The target is the ATP/GTP binding protein from Helicobacter.

Target sequence: MNHLLILYNPYYQQDVIQQHLSVLQEKSQVGFGKIRSKLNDQEKHDSLEEIYKATNEKNFLQLFLTDYANLFVAKVIKVSKEIDEGLIPSYYKEKKLEVEDFFIISDLRELVREDFSLLRDQFLANFIAPNNHTYAIYGNNYVYPLPVRLKEERSYF

Starting minibinder sequence: GWDDHPLEVELEPTDDGILIVEIRPADDPDEEPFVVEVDLDDLEEVPVSDPDVTVSQRPVEVTLPNGERLLIGVNRFIDEDGDEYLHLNVQLIN

Modelled complex:
Amino acid sequence: MNHLLILYNPYYQQDVIQQHLSVLQEKSQVGFGKIRSKLNDQEKHDSLEEIYKATNEKNFLQLFLTDYANLFVAKVIKVSKEIDEGLIPSYYKEKKLEVEDFFIISDLRELVREDFSLLRDQFLANFIAPNNHTYAIYGNNYVYPLPVRLKEERSYF
Amino acid sequence: GWDDHPLEVELEPTDDGILIVEIRPADDPDEEPFVVEVDLDDLEEVPVSDPDVTVSQRPVEVTLPNGERLLIGVNRFIDEDGDEYLHLNVQLIN
Repeated sequence: MNHLLILYNPYYQQDVIQQHLSVLQEKSQVGFGKIRSKLNDQEKHDSLEEIYKATNEKNFLQLFLTDYANLFVAKVIKVSKEIDEGLIPSYYKEKKLEVEDFFIISDLRELVREDFSLLRDQFLANFIAPNNHTYAIYGNNYVYPLPVRLKEERSYF
Repeated sequence: GWDDHPLEVELEPTDDGILIVEIRPADDPDEEPFVVEVDLDDLEEVPVSDPDVTVSQRPVEVTLPNGERLLIGVNRFIDEDGDEYLHLNVQLIN
């Protein structure tokens, strides 16, 4: 089972997760868009294409979404370059966002404190964060999602 | 140039609590970096459900020399052991 992490930016759109939840509740699916960032990550992009091609309902992707304060996990059943506008929040069109890939989500859940503490160490293992001389590690909707390696494989669905 | 290359970002924290953010086109040694200074004291603490950790955040908007605009979310995370992590979210905006 594949696991990816996206660090979303809460400042570019108010209530990002709630707007996606509203569409999911109404339409039973919602697209979450990976927005173009222009960051230099070509090698990671090629490995992600293999994960995207393998993603389907029987082999769903667990996509973790966080802004450091909150953590969600999405059941992704397909990754697509295009999506019906009725399956995404309206701000994508209003802001004319350049989307590289849409993660088609059939379920989206907020993780509680115990699950968040357990997963946080896994997320930080993909970043270098020396004490008091912290270096930036890129991860958001505008960089390629980062592979996450769980200590114990688990389905949140 | 700025149009022809992906971006690389490097960070340098200073003793004064200023984070220096250098943005440059990758593999273009003749292009001068775009420099942004972020005062870490300007980050605002946000409510979190875990009482043993602290999260502070602030957005910074910049315009690159080619006119492209970035929204940079600056995030500071202090874990239960007191270890500090500094992460950026980078987004092109229109």

All structures and binding effects here are computed rather than measured, so they may be mistaken.

## Design 1: W2D and Q91Y

With W2D and Q91Y, the binder is predicted to bind worse than the starting design. Originally, the backbone of its loop residue W2 hydrogen bonds to target K38, and Q91, on strand 6, rests against target Y12. The mutant cannot be placed reliably on the target, so there are no new contacts to compare, and either mutation could be responsible.

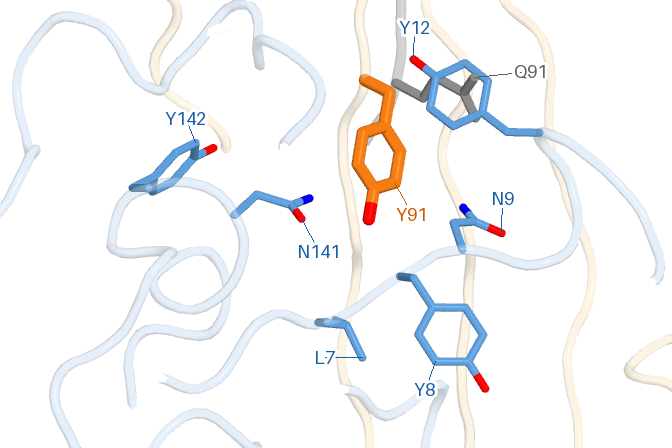
Q91Y near target N9, Y12 and Y142, with the old side chain in gray, the new one in orange and target residues in blue. Throughout, dashed lines are the polar contacts of just the one model drawn; the text follows the consensus of the predictions, so the two can differ.

## Design 2: E8N and L88F

Combining E8N and L88F gives a poorer predicted binder. In the starting design, E8 on strand 1 hydrogen bonds to target N40, while L88 on strand 6 has no consistent partner. Asparagine can also hydrogen bond but has less reach than glutamate, and phenylalanine needs more room than leucine. The modelled complex is too uncertain to show whether either difference matters.

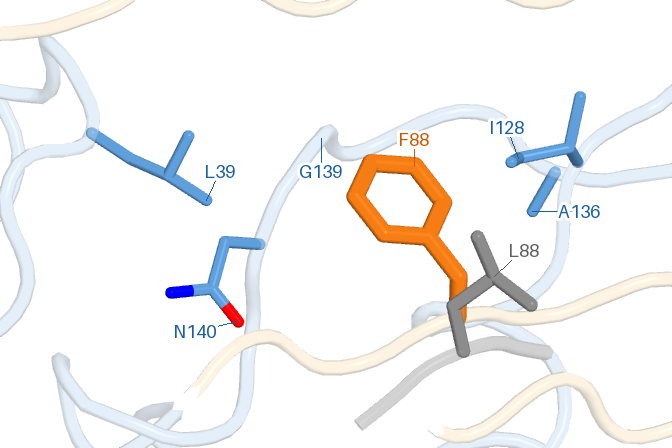
L88F with target L39, I128 and A136.

## Design 3: P59I and L88M

P59I and L88M together reduce predicted binding. The binder's P59, on strand 4, lies against target Y11, a common pairing of proline with an aromatic ring. Isoleucine keeps the hydrophobic character but changes the shape, while methionine makes position 88 more flexible. Again no dependable binding arrangement emerges, leaving the cause open.

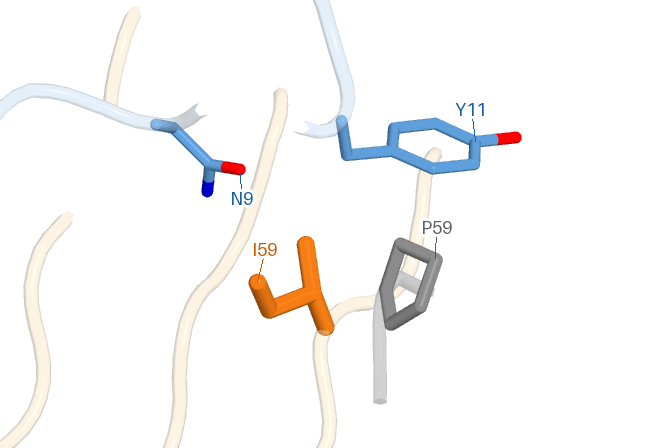
P59I beside target N9 and Y11.

## Design 4: P59S and N89V

The design carrying P59S and N89V is inferior by the score. Serine at 59 still meets target Y11, though with less nonpolar surface. On binder strand 6, N89 hydrogen bonds to the backbone of target L7, whereas valine can only lean against that residue. Losing this bond may contribute, as may the loss of a salt bridge between binder D52 and target R113, despite some gains elsewhere.

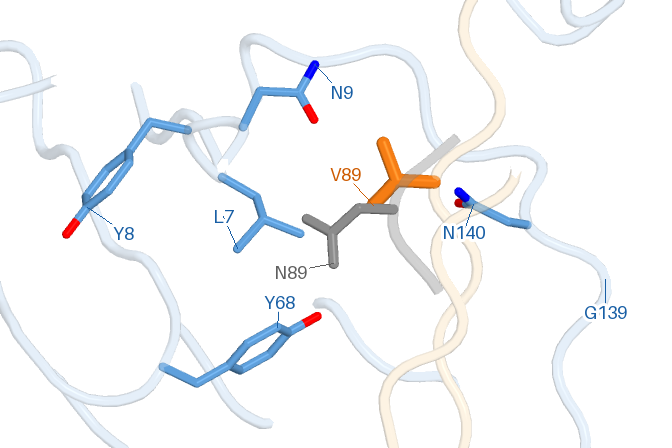
N89V near target L7, Y8 and N9.

## Design 5: P47Y, Y85F and L88V

With P47Y, Y85F and L88V, the design is expected to be a weaker binder. Loop position 47 only grazes target A69 before and after, and V88 just brushes target A136. Without its hydroxyl, the ring at binder position 85 stays on target L124 but trades A129 for I128. These modest shifts do not clearly explain the decline, and the starting design remains the current lead.

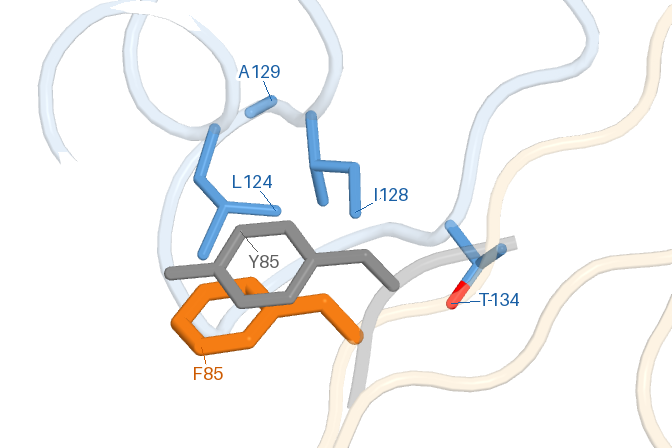
Y85F among target L124, I128 and A129.

## Design 6: L11W, Q57R and V90P

L11W, Q57R and V90P yield a better predicted binder, which becomes the current lead. On strand 4, Q57 touches target Y11 and hydrogen bonds to the backbone of target D67. Arginine keeps both interactions, reaches target P10 and adds a salt bridge to D67. Its long, positively charged side chain suits a site with rings beside an acid, making it a plausible source of the gain.

Binder W11 has no lasting contact, and P90 meets target L39 as valine did. The whole binder also shifts, giving up backbone pairing between its L7 and target K38 and N40, while the backbone of its N89 bonds to target N9. No single mutation can therefore take the credit.

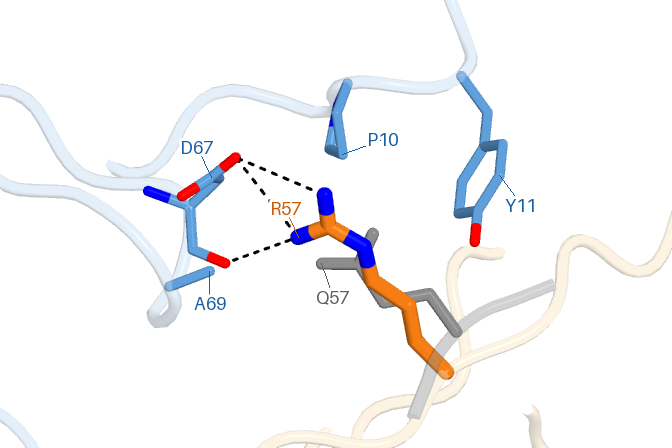
Q57R with target P10, Y11 and D67.

## Design 7: E8L and V48T

Adding E8L and V48T improves predicted binding, and both are carried forward. In the shifted arrangement, binder E8 has no stable partner, and leucine there lightly touches target Y135 and A136. T48, like the valine it replaces, sits against target A69. The more notable change is next door, where binder S49 now hydrogen bonds to the backbone of target L71 and contacts V112. Binder E12 also reaches target H133, so the benefit may be indirect.

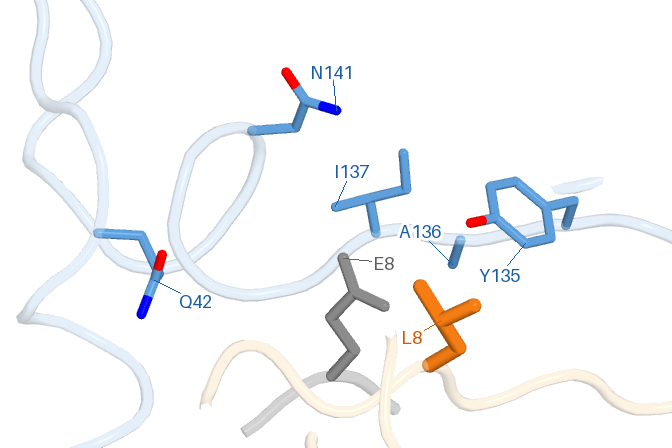
E8L near target Y135 and A136.

## Design 8: E22R and H87F

After E22R and H87F, predicted binding is essentially unchanged, and the current lead stays. Binder position 22, on strand 2, makes no regular contact with either charge. On strand 6, phenylalanine at 87 meets the same target residues as histidine: Y68, L124 and I128. A nonpolar ring should suit that hydrophobic patch, but this pair brings no net gain, and a few contacts elsewhere slip away.

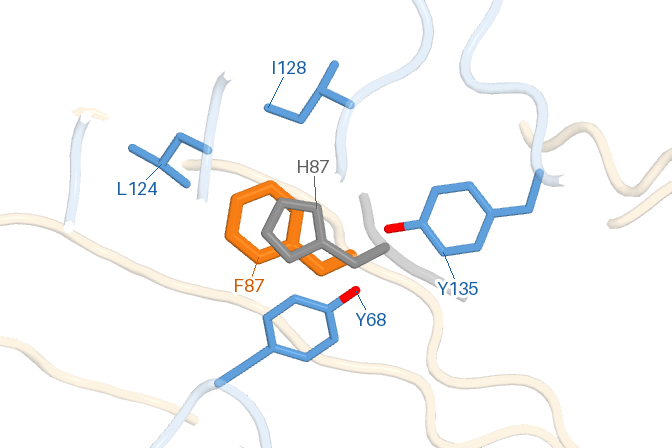
H87F against target Y68, L124 and I128.

## Design 9: P13E and E68I

The binder with P13E and E68I is predicted to bind about as well as the current lead, and neither mutation is kept. E13, on strand 1, just reaches target N131. On strand 5, isoleucine gives up E68's salt bridge to target K38 for a faint contact with L39. New hydrogen bonds, from binder L7 to target I137 and from binder Q91 to target N140, may compensate. The salt bridge thus appears dispensable in this setting.

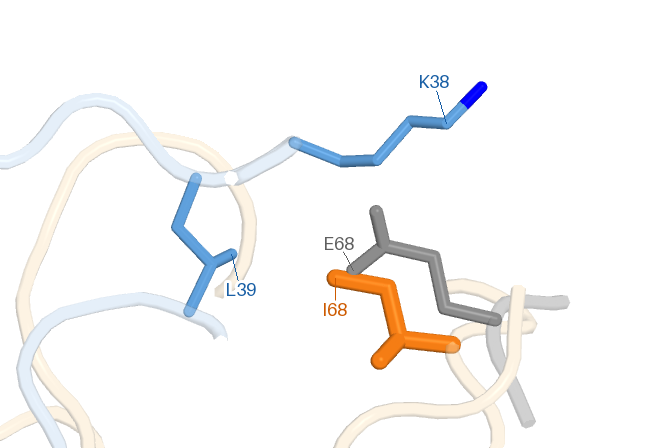
E68I beside target K38 and L39.

## Design 10: E68D and H87F

Pairing E68D with H87F makes a design that is superior by the score, and it becomes the current lead. The shorter aspartate keeps the salt bridge to target K38 without lying along the lysine as glutamate does. Binder F87 again covers target Y68, L124 and I128.

Because H87F gives no gain alongside E22R, it is tempting to credit E68D. Neither is tested alone, however, and the contacts offer no clear explanation for the improvement.

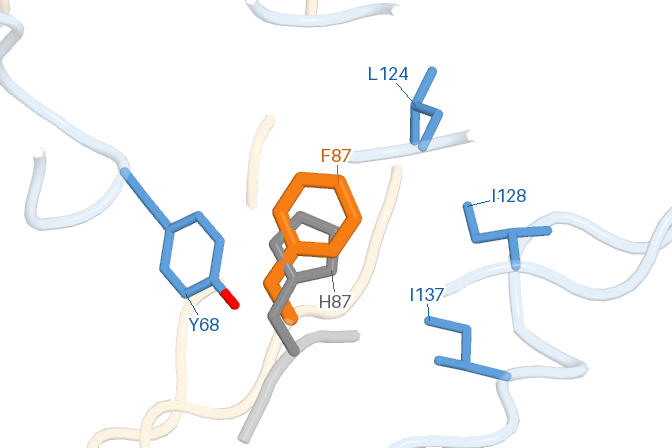
H87F with target Y68, L124, I128 and I137.

## Design 11: T48Q and E84L

T48Q and E84L produce a much poorer predicted binder. Q48 still contacts target A69, and L84, on strand 6, skims target Y135 where glutamate had no fixed partner. Binder S49 no longer nestles against target E110. Valine and threonine are both compact and branched near the backbone, so the longer glutamine may unsettle this loop, but the contacts hardly account for so large a drop.

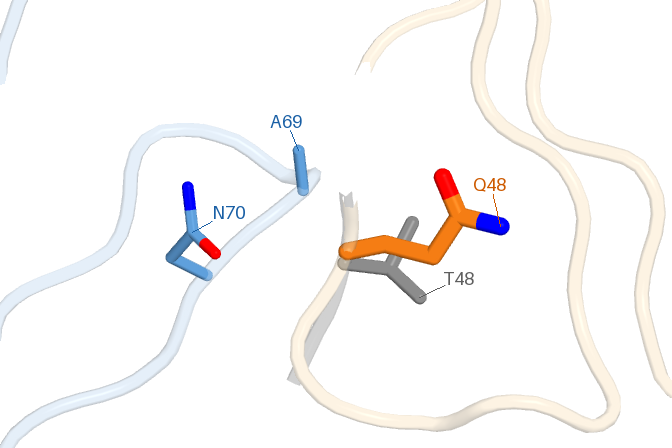
T48Q next to target A69 and N70.

## Design 12: H5G, D68E and F87H

H5G, together with the reversions D68E and F87H, reduces predicted binding. Glycine removes the loop side chain that rests on target L39 and only grazes K38. Binder E68 keeps the salt bridge to target K38, while H87 retains target Y68 and I128 but loses L124. Binder L71 and Q91 also lose contacts with target N9. The result fits a preference for the D68 and F87 pair, although H5G clouds the comparison.

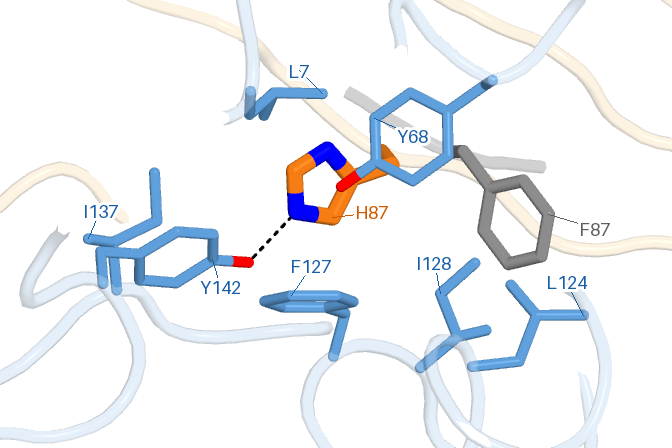
F87H near target Y68, L124 and I128.

## Design 13: R57F and D79E

With R57F and D79E, the design is expected to be a far weaker binder, and its position on the target becomes uncertain. Phenylalanine can supply neither the salt bridge nor the hydrogen bond that binder R57 makes with target D67. On strand 5, D79 lies against target R120, and glutamate preserves its charge. R57F is the more drastic change and the likelier cause, though it is not isolated.

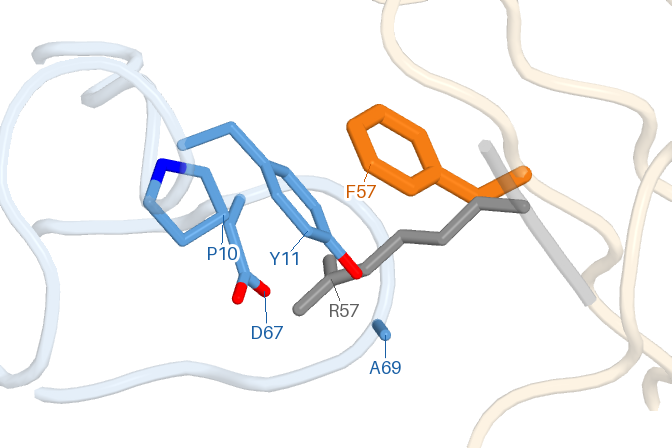
R57F with target P10, Y11 and D67.

## Design 14: R57M and F87Q

The combination of R57M and F87Q is predicted to bind worse. Methionine is long and flexible like arginine and touches target Y11, D67 and A69, but it loses P10 and both polar interactions with D67. Binder Q87 keeps only target Y68, letting go of L124 and I128. The design seems to lose polar chemistry where the target is charged and nonpolar surface where it is hydrophobic.

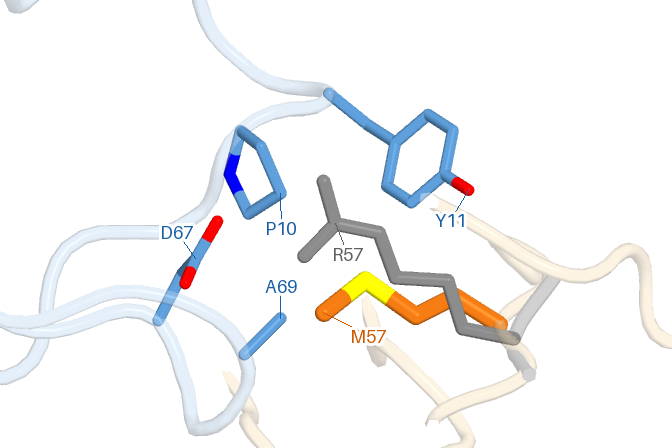
R57M among target P10, Y11, D67 and A69.

## Design 15: D50S, F77D and P90Y

Predicted binding is greatly reduced by D50S, F77D and P90Y, and no convincing complex is modelled. In the current lead, binder D50 lies against target R113 and F116, F77 against target F116 and R120, and P90 against target Y142. The mutations remove a negative charge beside an arginine, replace a ring with an acid next to a phenylalanine, and enlarge a compact residue. Any of these could be costly.

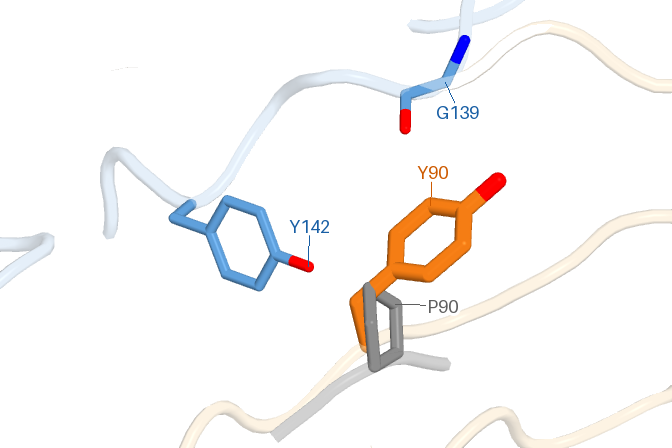
P90Y near target G139 and Y142, with the variant laid onto the earlier design's pose.

## Design 16: H5K and S49W

H5K and S49W make the binder markedly inferior by the score. K5 only brushes target K38, whereas histidine rests on L39. In the current lead, S49 pairs its backbone with target A69 and R113 and hydrogen bonds to N70, E110 and the backbone of L71. Tryptophan touches much of the same surface, but of these bonding partners it keeps only A69. The salt bridge from binder D68 to target K38 also disappears, though binder D50 gains one with target R113. Bulk seems a poor substitute for serine's close polar fit.

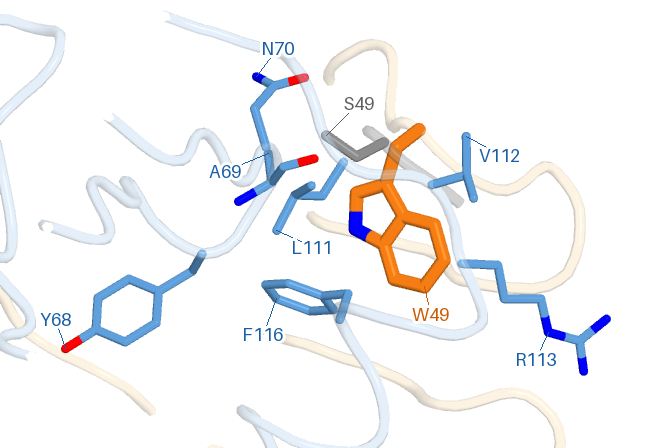
S49W surrounded by target A69, N70, V112, R113 and F116.

## Design 17: P13E and L71F

P13E with L71F is predicted to bind much worse. Binder position 13 stays clear of the target. On strand 5, L71 fits against target Y11 and Y12 and hydrogen bonds through its backbone to N9, but phenylalanine keeps only Y11. The binder shifts, and its D68 loses the salt bridge to target K38. Since P13E appears in design 9 without a net penalty, the larger ring is the likelier cause.

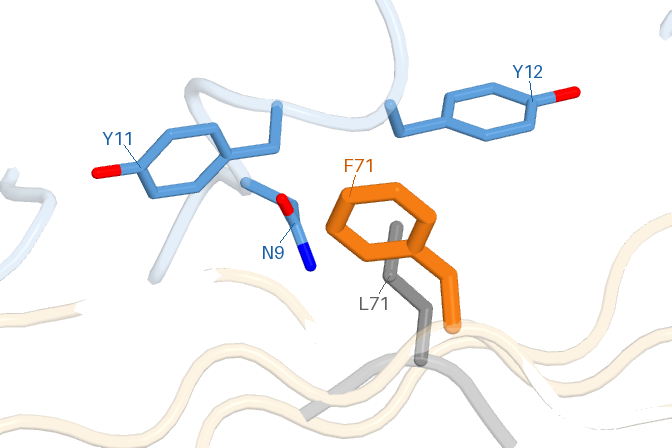
L71F beside target N9, Y11 and Y12.

## What the target wants from a binder

The best design overall is design 10, carrying E8L, L11W, V48T, Q57R, E68D, H87F and V90P. It is a far better predicted binder than the starting design, and its interface is modelled with confidence.

Final sequence: GWDDHPLLVEWEPTDDGILIVEIRPADDPDEEPFVVEVDLDDLEEVPTSDPDVTVSRRPVEVTLPNGDRLLIGVNRFIDEDGDEYLFLNPQLIN

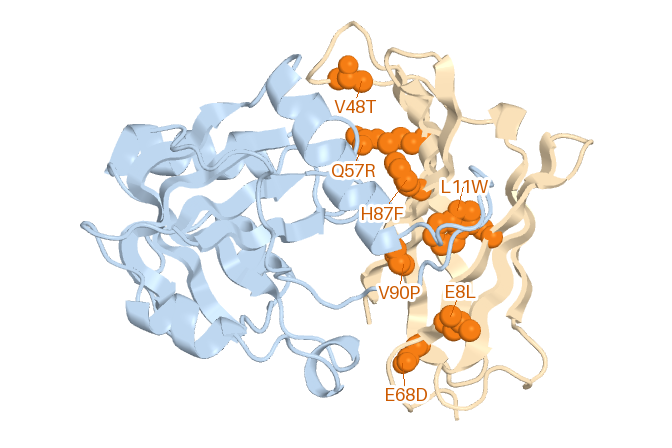
The final complex, with the target in pale blue, the binder in pale orange and side chains that differ from the start as orange spheres.

Around target N9 to Y12 and D67, the predictions favor arginine at binder position 57, combining a salt bridge with contact along the nearby rings. They also favor keeping P59 and L71 against the target tyrosines, and N89 for hydrogen bonding to the target backbone.

In the binder loop facing target A69, N70 and E110, they favor a compact threonine at 48 and a small, polar serine at 49. Hydrophobic rings at binder positions 77, 85 and 87 suit the surface formed by target Y68, F116, L124 and I128. Acidic residues at the edges, binder D68 and E80, pair with target K38 and R120, though the first bridge appears replaceable.

The predictions argue against nonpolar replacements for binder R57, bulkier residues at 48, 49 and 71, and exchanging the rings at 77 or 87 for aspartate or glutamine, respectively. Because every design changes several residues at once, these preferences remain inferences.